Student: A lone tryptophan sits among the phenylalanines and aliphatic side chains of this helical site. The target is a TetR-like C-terminal domain-containing protein from Bacillales, possibly just one domain of it.

Its sequence is: MLSSKGAPTFRTSFLTFVIEELEADVVTTTGLNEGLSHEIVLRFFGAAIVEIVEAWITGGLTEPAEVVARQMGSLLDRNL

The starting binder, a nanobody, is: EVQLVESGGGLVQPGGSLRLSCAASGVPSSSPLTGWFRQAPGKGREFVATHYDSKDGIRTNYADSVKGRFTISRDNAGNSVYLQMNSLRAEDTAVYYCLFLLLDSGKRFGFSAYWGQGTQVTVSS

Modelled complex:
Amino acid sequence: MLSSKGAPTFRTSFLTFVIEELEADVVTTTGLNEGLSHEIVLRFFGAAIVEIVEAWITGGLTEPAEVVARQMGSLLDRNL
Amino acid sequence: EVQLVESGGGLVQPGGSLRLSCAASGVPSSSPLTGWFRQAPGKGREFVATHYDSKDGIRTNYADSVKGRFTISRDNAGNSVYLQMNSLRAEDTAVYYCLFLLLDSGKRFGFSAYWGQGTQVTVSS
Repeated sequence: MLSSKGAPTFRTSFLTFVIEELEADVVTTTGLNEGLSHEIVLRFFGAAIVEIVEAWITGGLTEPAEVVARQMGSLLDRNL
Repeated sequence: EVQLVESGGGLVQPGGSLRLSCAASGVPSSSPLTGWFRQAPGKGREFVATHYDSKDGIRTNYADSVKGRFTISRDNAGNSVYLQMNSLRAEDTAVYYCLFLLLDSGKRFGFSAYWGQGTQVTVSS
């Protein structure tokens, strides 16, 4: 479990970073998510990415980084 | 390929200061999230600080235990990340690791994480 001494500021920092990178490169106003709130879509996928990467960094996910990246990319490709 | 080399660790008395450096080579022209983590013997790796250059300016975040005492910074070229550690305490004793996270935002989402080998900081009275 994450330390309880303060808010998990790494997770918050990383989520903000991920959302900004997704905004720079992802069009969410057309396609499979047409009609959905842009912010909700970005936070939905951003939170998923952050959870997976944090688990990988902390040793909770043991798969090689390239496998994790490829599978995350496939999920995003299929759902955006 | 990205390579990270930490330096600046050492033995220091309580109340003293150290400046850690993380020299990066091979960093792509993206804006990585950079940071410092630390690990004391018998404990898990603990977040210390993050830095990235957002569209709205530089963003930094710190663990509550170091806020006000530690400062993370990055040089203008972006190849080095620093951790200025002031008012050091025994509880700061740990191996400090720098981290670079890069998101590859091409046609397929990608992720790369790089760690340095660590530099030892020992605060002893």

Tutor: Every structure and outcome here comes from a prediction model, with no binding measured. Numbering runs sequentially along each chain, rather than by an antibody scheme, and all changes are in the binder.

Student: The first trial changes Arg59 to Gln in CDR2 and Phe109 to Val in CDR3. Is binding diminished?

Tutor: No, it is predicted to be undiminished. Gln59 gives up arginine's salt bridge to target Glu20 and its contact with Thr16. Val109 keeps target Leu76 and adds Leu22, while binder Lys55 gains a backbone hydrogen bond to Glu20. Losses and gains may cancel, and the starting design stays.

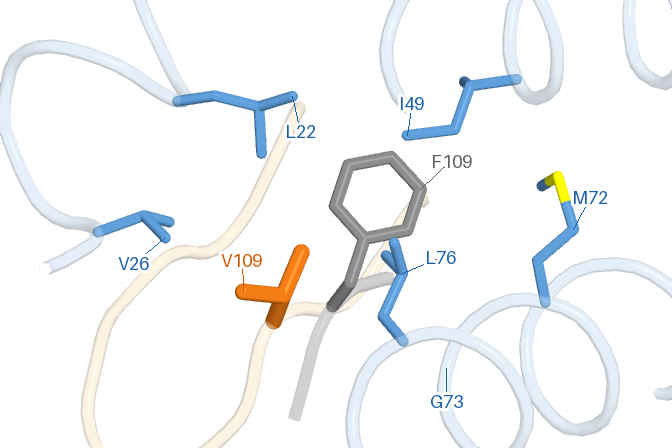
Phe109 to Val near target Leu22 and Leu76, with the old side chain gray, the new one orange and target residues blue. Only one of the repeated predictions is pictured each time, with dashes for its possible hydrogen bonds; the text counts only contacts that most of the models share.

Student: Should Phe109 to Trp be considered a downgrade?

Tutor: No, essentially a lateral move in the model. The larger ring extends from target Leu76 to Glu21, Leu22 and Asp25, hydrogen bonding to the last. Those extra contacts bring no clear advantage.

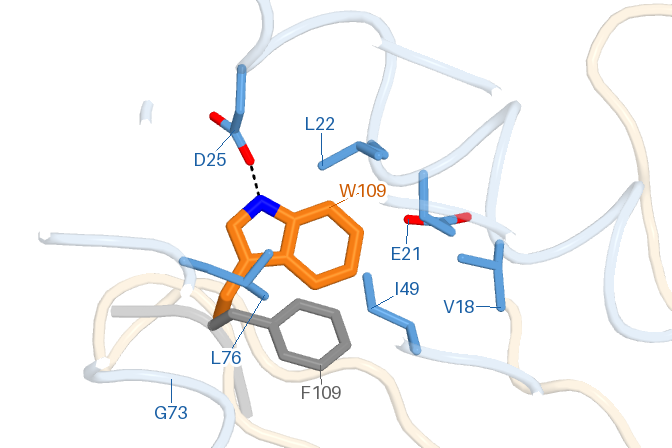
Phe109 to Trp among target Glu21, Leu22, Asp25 and Leu76.

Student: Compare Ser54 to Phe in CDR2, plus Phe111 to Leu in CDR3, with the best design so far. Which binds more tightly?

Tutor: The best design so far is predicted to. Ser54 only grazes target Glu20, while Phe111 rests on Val53 and Met72. The variant has no reliable pose, so I cannot say whether added bulk near the acid or the lost ring is responsible.

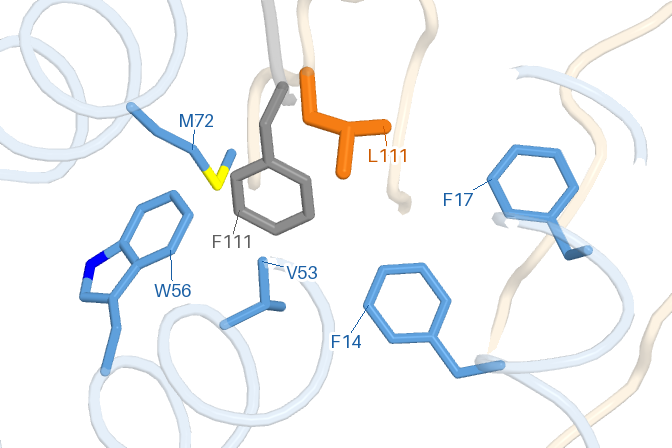
Phe111 to Leu near target Val53, Trp56 and Met72.

Student: Does binding get worse or better with Leu101 to Phe in CDR3?

Tutor: Most likely neither, the model suggests. Leucine touches target Phe10 and Phe14; the ring keeps Phe14 but trades Phe10 for Phe17 and Val53. One hydrophobic arrangement seems to replace another, and Leu101 stays.

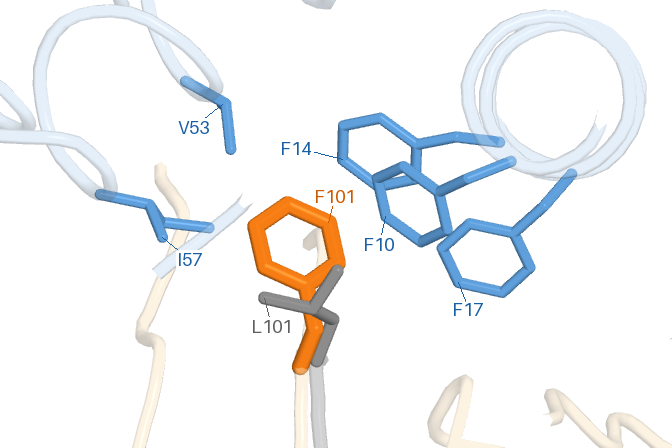
Leu101 to Phe among target Phe10, Phe14, Phe17 and Val53.

Student: Can Ser31 to Thr in CDR1, with Ala113 to Met in CDR3, out-bind the best design so far?

Tutor: No, the prediction is a tie. Either residue at 31 merely brushes target Phe17 and Glu21. Methionine extends alanine's contact with target Trp56 to Ile57, so there appears to be room for a longer side chain.

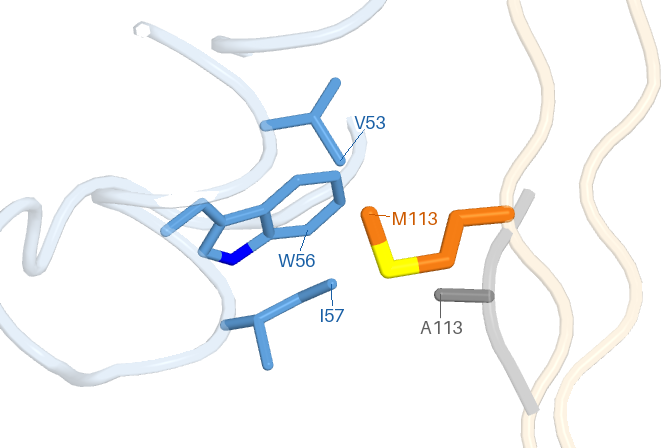
Ala113 to Met beside target Val53, Trp56 and Ile57.

Student: Is binding diminished by Leu33 to Arg in CDR1?

Tutor: Yes, predicted binding is greatly diminished. Leucine lies against target Phe14 and Phe17, and with arginine the model finds no convincing pose. Burying a charge among those rings probably costs too much lost hydration.

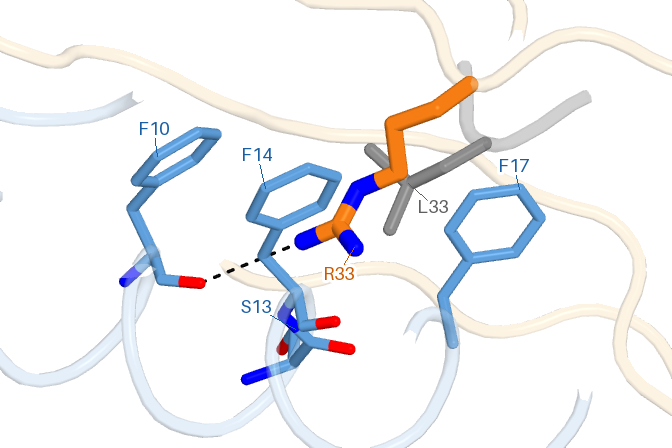
Leu33 to Arg near target Phe10, Ser13, Phe14 and Phe17.

Student: Would Leu99 to Glu, in CDR3, count as a downgrade?

Tutor: Yes, a computed downgrade. Leu99 hardly reaches target Phe10, yet the variant has no dependable pose. An acid may be unwelcome beside this nonpolar surface, or leucine may support the binder's own structure.

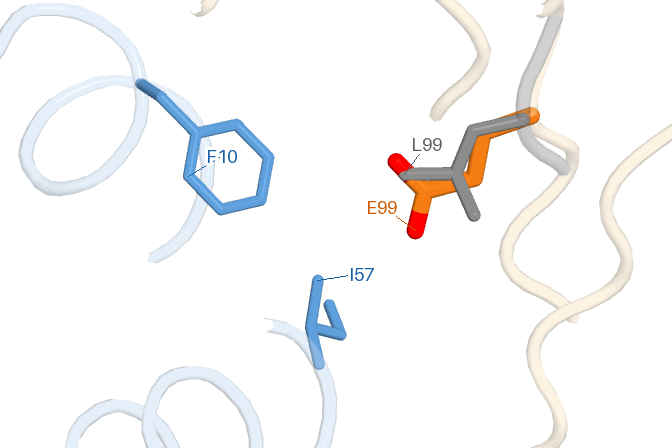
Leu99 to Glu, laid onto the earlier design's pose, near target Phe10 and Ile57.

Student: Which binds more tightly, the best design so far or a variant with Tyr52 to Met in CDR2 and Leu101 to Asn?

Tutor: The best design so far, by prediction. Its Tyr52 leans on target Phe17 and Glu20, and its Leu101 on Phe10 and Phe14. The variant's placement is uncertain. I suspect the polar asparagine among the rings, but the changes are not separated.

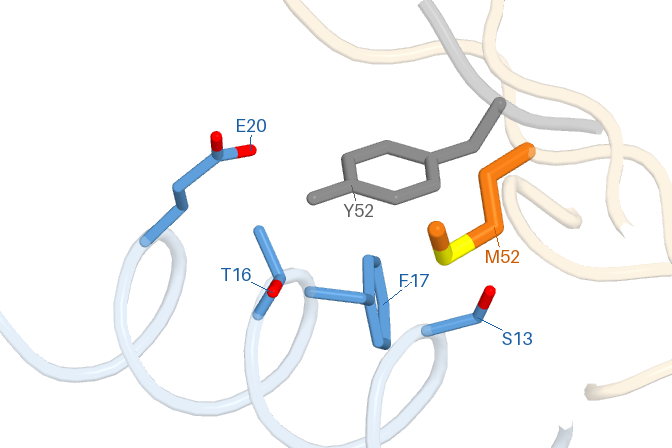
Tyr52 to Met beside target Thr16, Phe17 and Glu20.

Student: Is binding worse or better with Leu33 to Phe and Tyr52 to Thr?

Tutor: Most likely neither, as modelled. Phe33 adds target Phe10 and Ser13 to leucine's Phe14 and Phe17, while the shorter Thr52 keeps Phe17 but loses Glu20. One change could be offsetting the other, and neither is kept.

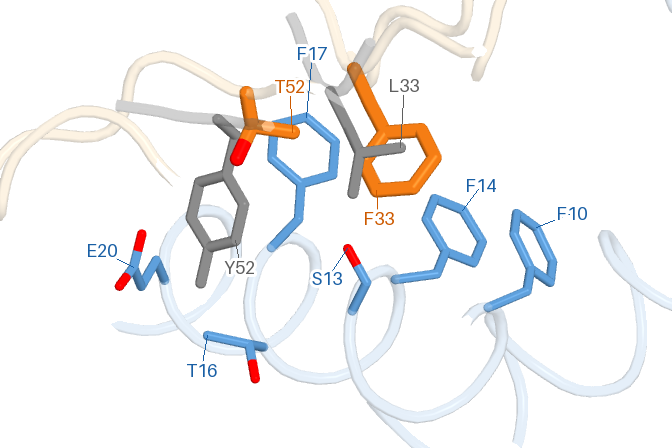
Leu33 to Phe and Tyr52 to Thr near target Phe10, Phe14, Phe17 and Glu20.

Student: Can Pro32 to Ala in CDR1, with Ser105 to Gly in CDR3, beat the best design so far?

Tutor: No, it is expected to tie. Position 32 skims target Phe17 either way. Glycine removes serine's hydrogen bond to target Asp25, which suggests that bond is dispensable.

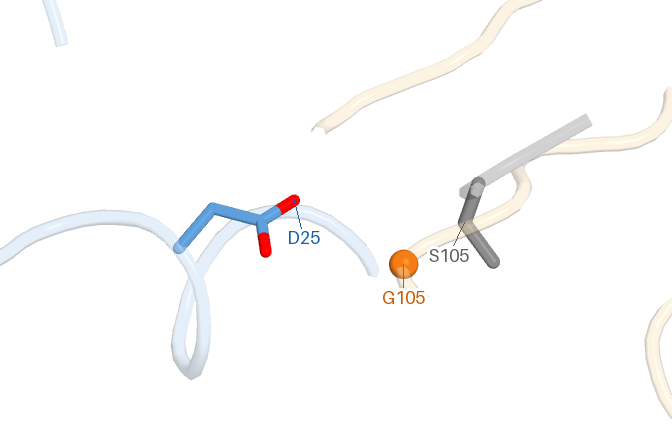
Ser105 to Gly beside target Asp25.

Student: Does Leu99 to Tyr diminish binding?

Tutor: Yes, in the prediction it does. Leucine's light touch on target Phe10 gives way to no trustworthy pose. Since glutamate also fares worse, charge cannot be the whole story; the position may need a nonpolar side chain of modest size.

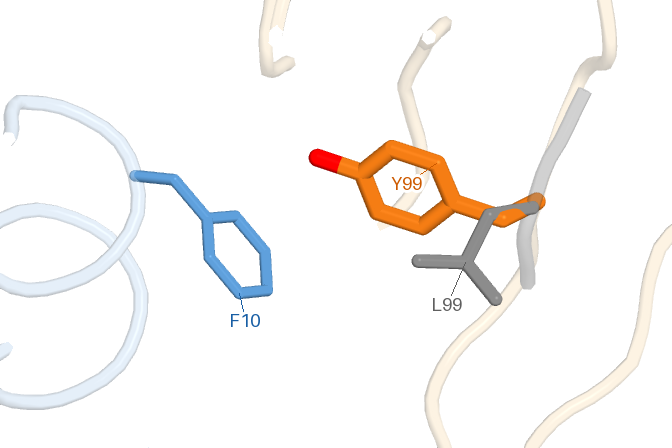
Leu99 to Tyr, laid onto the earlier design's pose, near target Phe10.

Student: Is Leu33 to Phe together with Leu101 to Ile a downgrade?

Tutor: No, a predicted upgrade, and this becomes the best design so far. Phe33 again spreads across target Phe10, Ser13, Phe14 and Phe17, while Ile101 lets go of Phe10 and keeps Phe14. Binder Arg59 loses its salt bridge to Glu20. Ring packing is a plausible source of the gain, but neither change is tested alone.

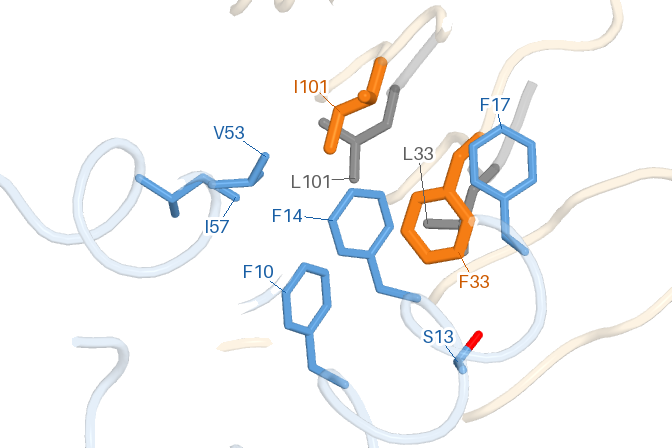
Leu33 to Phe and Leu101 to Ile among target Phe10, Ser13, Phe14 and Phe17.

Student: Compare Ser31 to Arg with that design. Which binds more tightly?

Tutor: Neither; they look equivalent in the model. Serine scarcely meets target Phe17 and Glu21, whereas arginine forms salt bridges with Glu20 and Glu21. Water may compete well for these charges, leaving little net benefit.

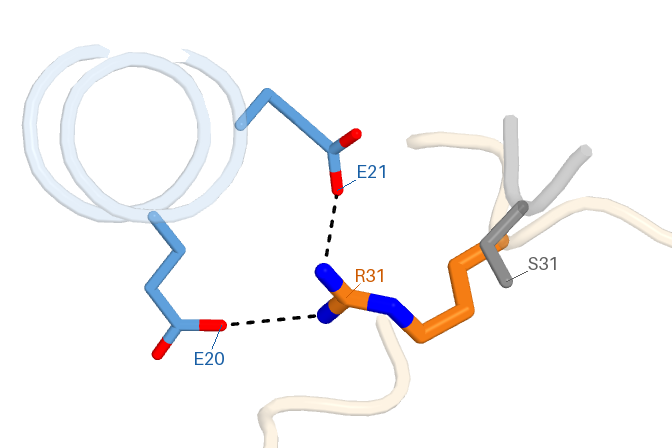
Ser31 to Arg beside target Glu20 and Glu21.

Student: Do Phe33 to Val and Ser105 to Asn make binding worse or better?

Tutor: Much worse, the model predicts. Phe33 covers the target's phenylalanine cluster, and Ser105 hydrogen bonds to Asp25 and the Glu21 backbone. The variant cannot be placed with confidence. A small valine probably leaves the rings poorly covered, though asparagine may share the blame.

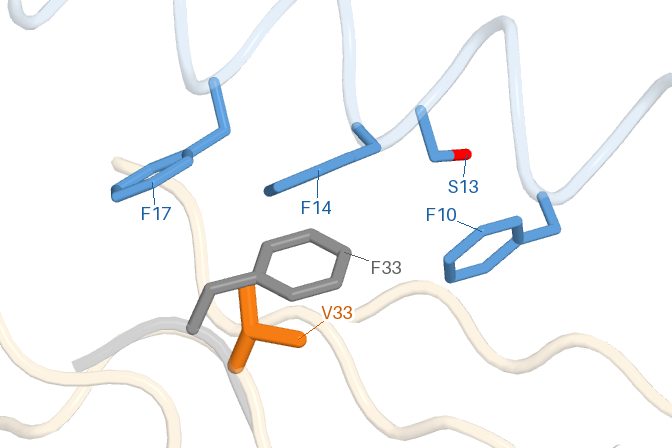
Phe33 to Val near target Phe10, Ser13, Phe14 and Phe17.

Student: Can Arg59 to Pro with Phe111 to Val out-bind the best design so far?

Tutor: No, it ties in the prediction. Arg59 is by now only marginally in touch with target Thr16 and Glu20, and proline makes no lasting contact. Val111 keeps target Met72 but loses Val53 and Ala69, so a ring seems unnecessary here.

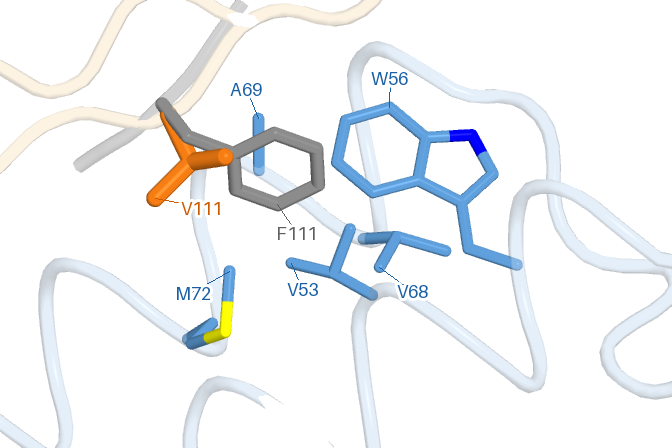
Phe111 to Val near target Val53, Ala69 and Met72.

Student: Is binding diminished with Thr50 to Ser in CDR2 and Phe109 to Tyr?

Tutor: No, it is computed to hold level. Ser50 retains the hydrogen bond to target Ser13 but loses Phe10. Tyr109 stays on target Leu22, Asp25, Leu76 and Leu80, drops Gly73 and Asp77, and hydrogen bonds to the Asp25 backbone. Binder Ser105 meanwhile loses its bond to Asp25, so this looks like an even exchange.

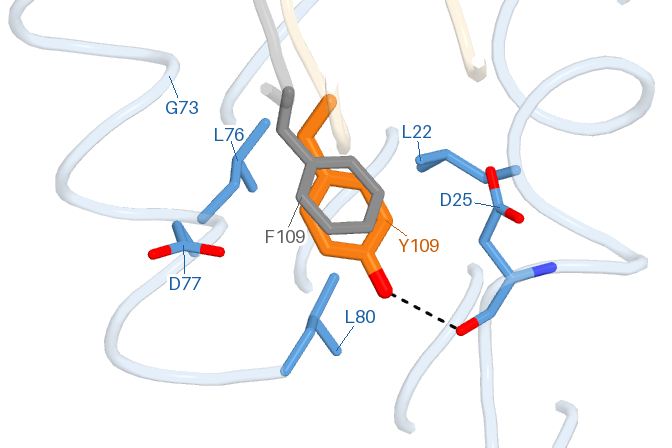
Phe109 to Tyr among target Leu22, Asp25, Leu76 and Leu80.

Student: Should Phe111 to Ile with Ala113 to Leu be considered a downgrade?

Tutor: No, the model makes it an upgrade, and both changes carry forward. Ile111 keeps target Ala69 and Met72 but releases Val53. Leu113 takes up Val53 and reaches Val68 and Ala69, besides alanine's partner Trp56. Binder Leu99 and Trp115 also gain contact with Trp56. Shifting bulk from 111 to 113 may fill this hydrophobic surface better, though the credit belongs to the pair.

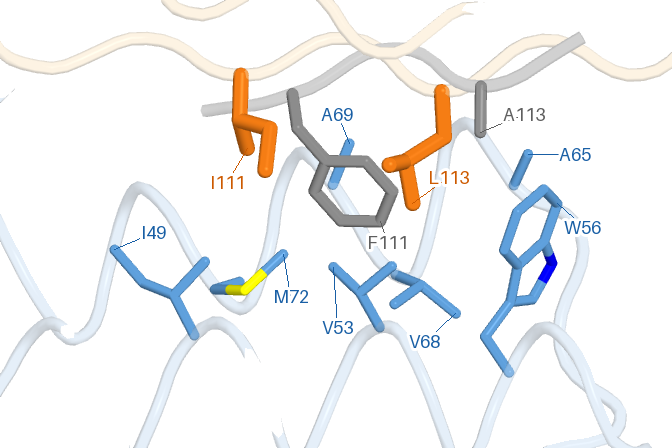
Phe111 to Ile and Ala113 to Leu among target Val53, Trp56, Val68, Ala69 and Met72.

Student: Which binds more tightly, that design or one with Gly106 to His and Arg108 to Asn, both in CDR3?

Tutor: Neither, as far as the prediction can tell. Position 106 stays at the fringe of target Asp25. Asparagine forfeits arginine's salt bridge to target Asp77, another charge pair that seems to matter little.

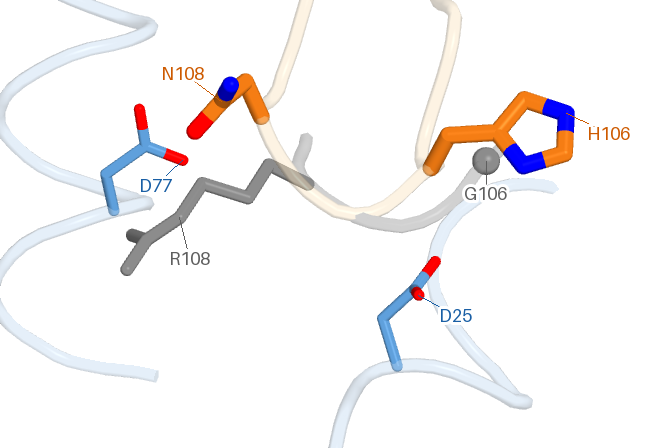
Gly106 to His and Arg108 to Asn near target Asp25 and Asp77.

Student: Does binding get worse or better with Ile101 to Phe?

Tutor: Most likely better, according to the model, and the change is kept. Isoleucine rests only on target Phe14, while the ring also reaches Phe17, Ile49 and Val53. Elsewhere, binder Arg45 gains a backbone hydrogen bond with target Ser3, and Leu113 loses Val68. Phe101 only tied with leucine in the starting design, so its value may depend on what it replaces and on the changed neighbours at 33, 111 and 113.

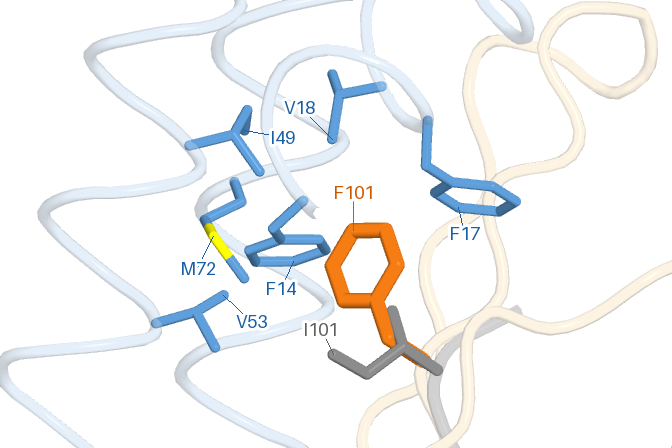
Ile101 to Phe among target Phe14, Phe17, Ile49 and Val53.

Student: Which design is best overall?

Tutor: That last one, which carries Leu33 to Phe, Leu101 to Phe, Phe111 to Ile and Ala113 to Leu. It has a confidently modelled interface and is predicted to bind far better than the start.

Its sequence is: EVQLVESGGGLVQPGGSLRLSCAASGVPSSSPFTGWFRQAPGKGREFVATHYDSKDGIRTNYADSVKGRFTISRDNAGNSVYLQMNSLRAEDTAVYYCLFFLLDSGKRFGISLYWGQGTQVTVSS

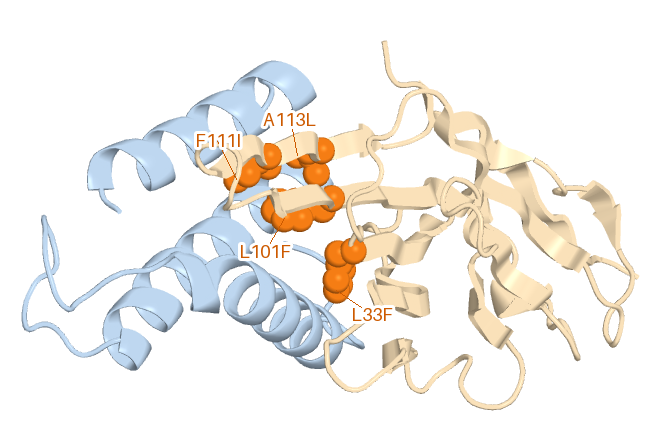
The whole final complex, with the target pale blue, the binder pale orange and the side chains that differ from the start as orange spheres.

Student: So what does this target want from a binder?

Tutor: The predictions favor well-fitted hydrophobic packing. Binder positions 33 and 101 do best as phenylalanines, together covering target Phe10, Phe14, Phe17, Ile49 and Val53. The aliphatic pair Ile111 and Leu113 suits the surface around target Trp56, Ala69 and Met72. Framework residues Phe37 and Phe47 add packing on target Phe10, and Trp115 on Trp56 and Ile57. Position 109, by target Leu22 and Leu76, accepts several hydrophobic shapes.

The predictions argue against a charge at 33 and against replacing Leu99 with an acid or a bulky ring. A small residue at 33 or a polar one at 101 is also suspect, though each appears only alongside another change. Salt bridges and hydrogen bonds to the target's acidic rim come and go with little computed effect, so the predictions favor filling the nonpolar centre first.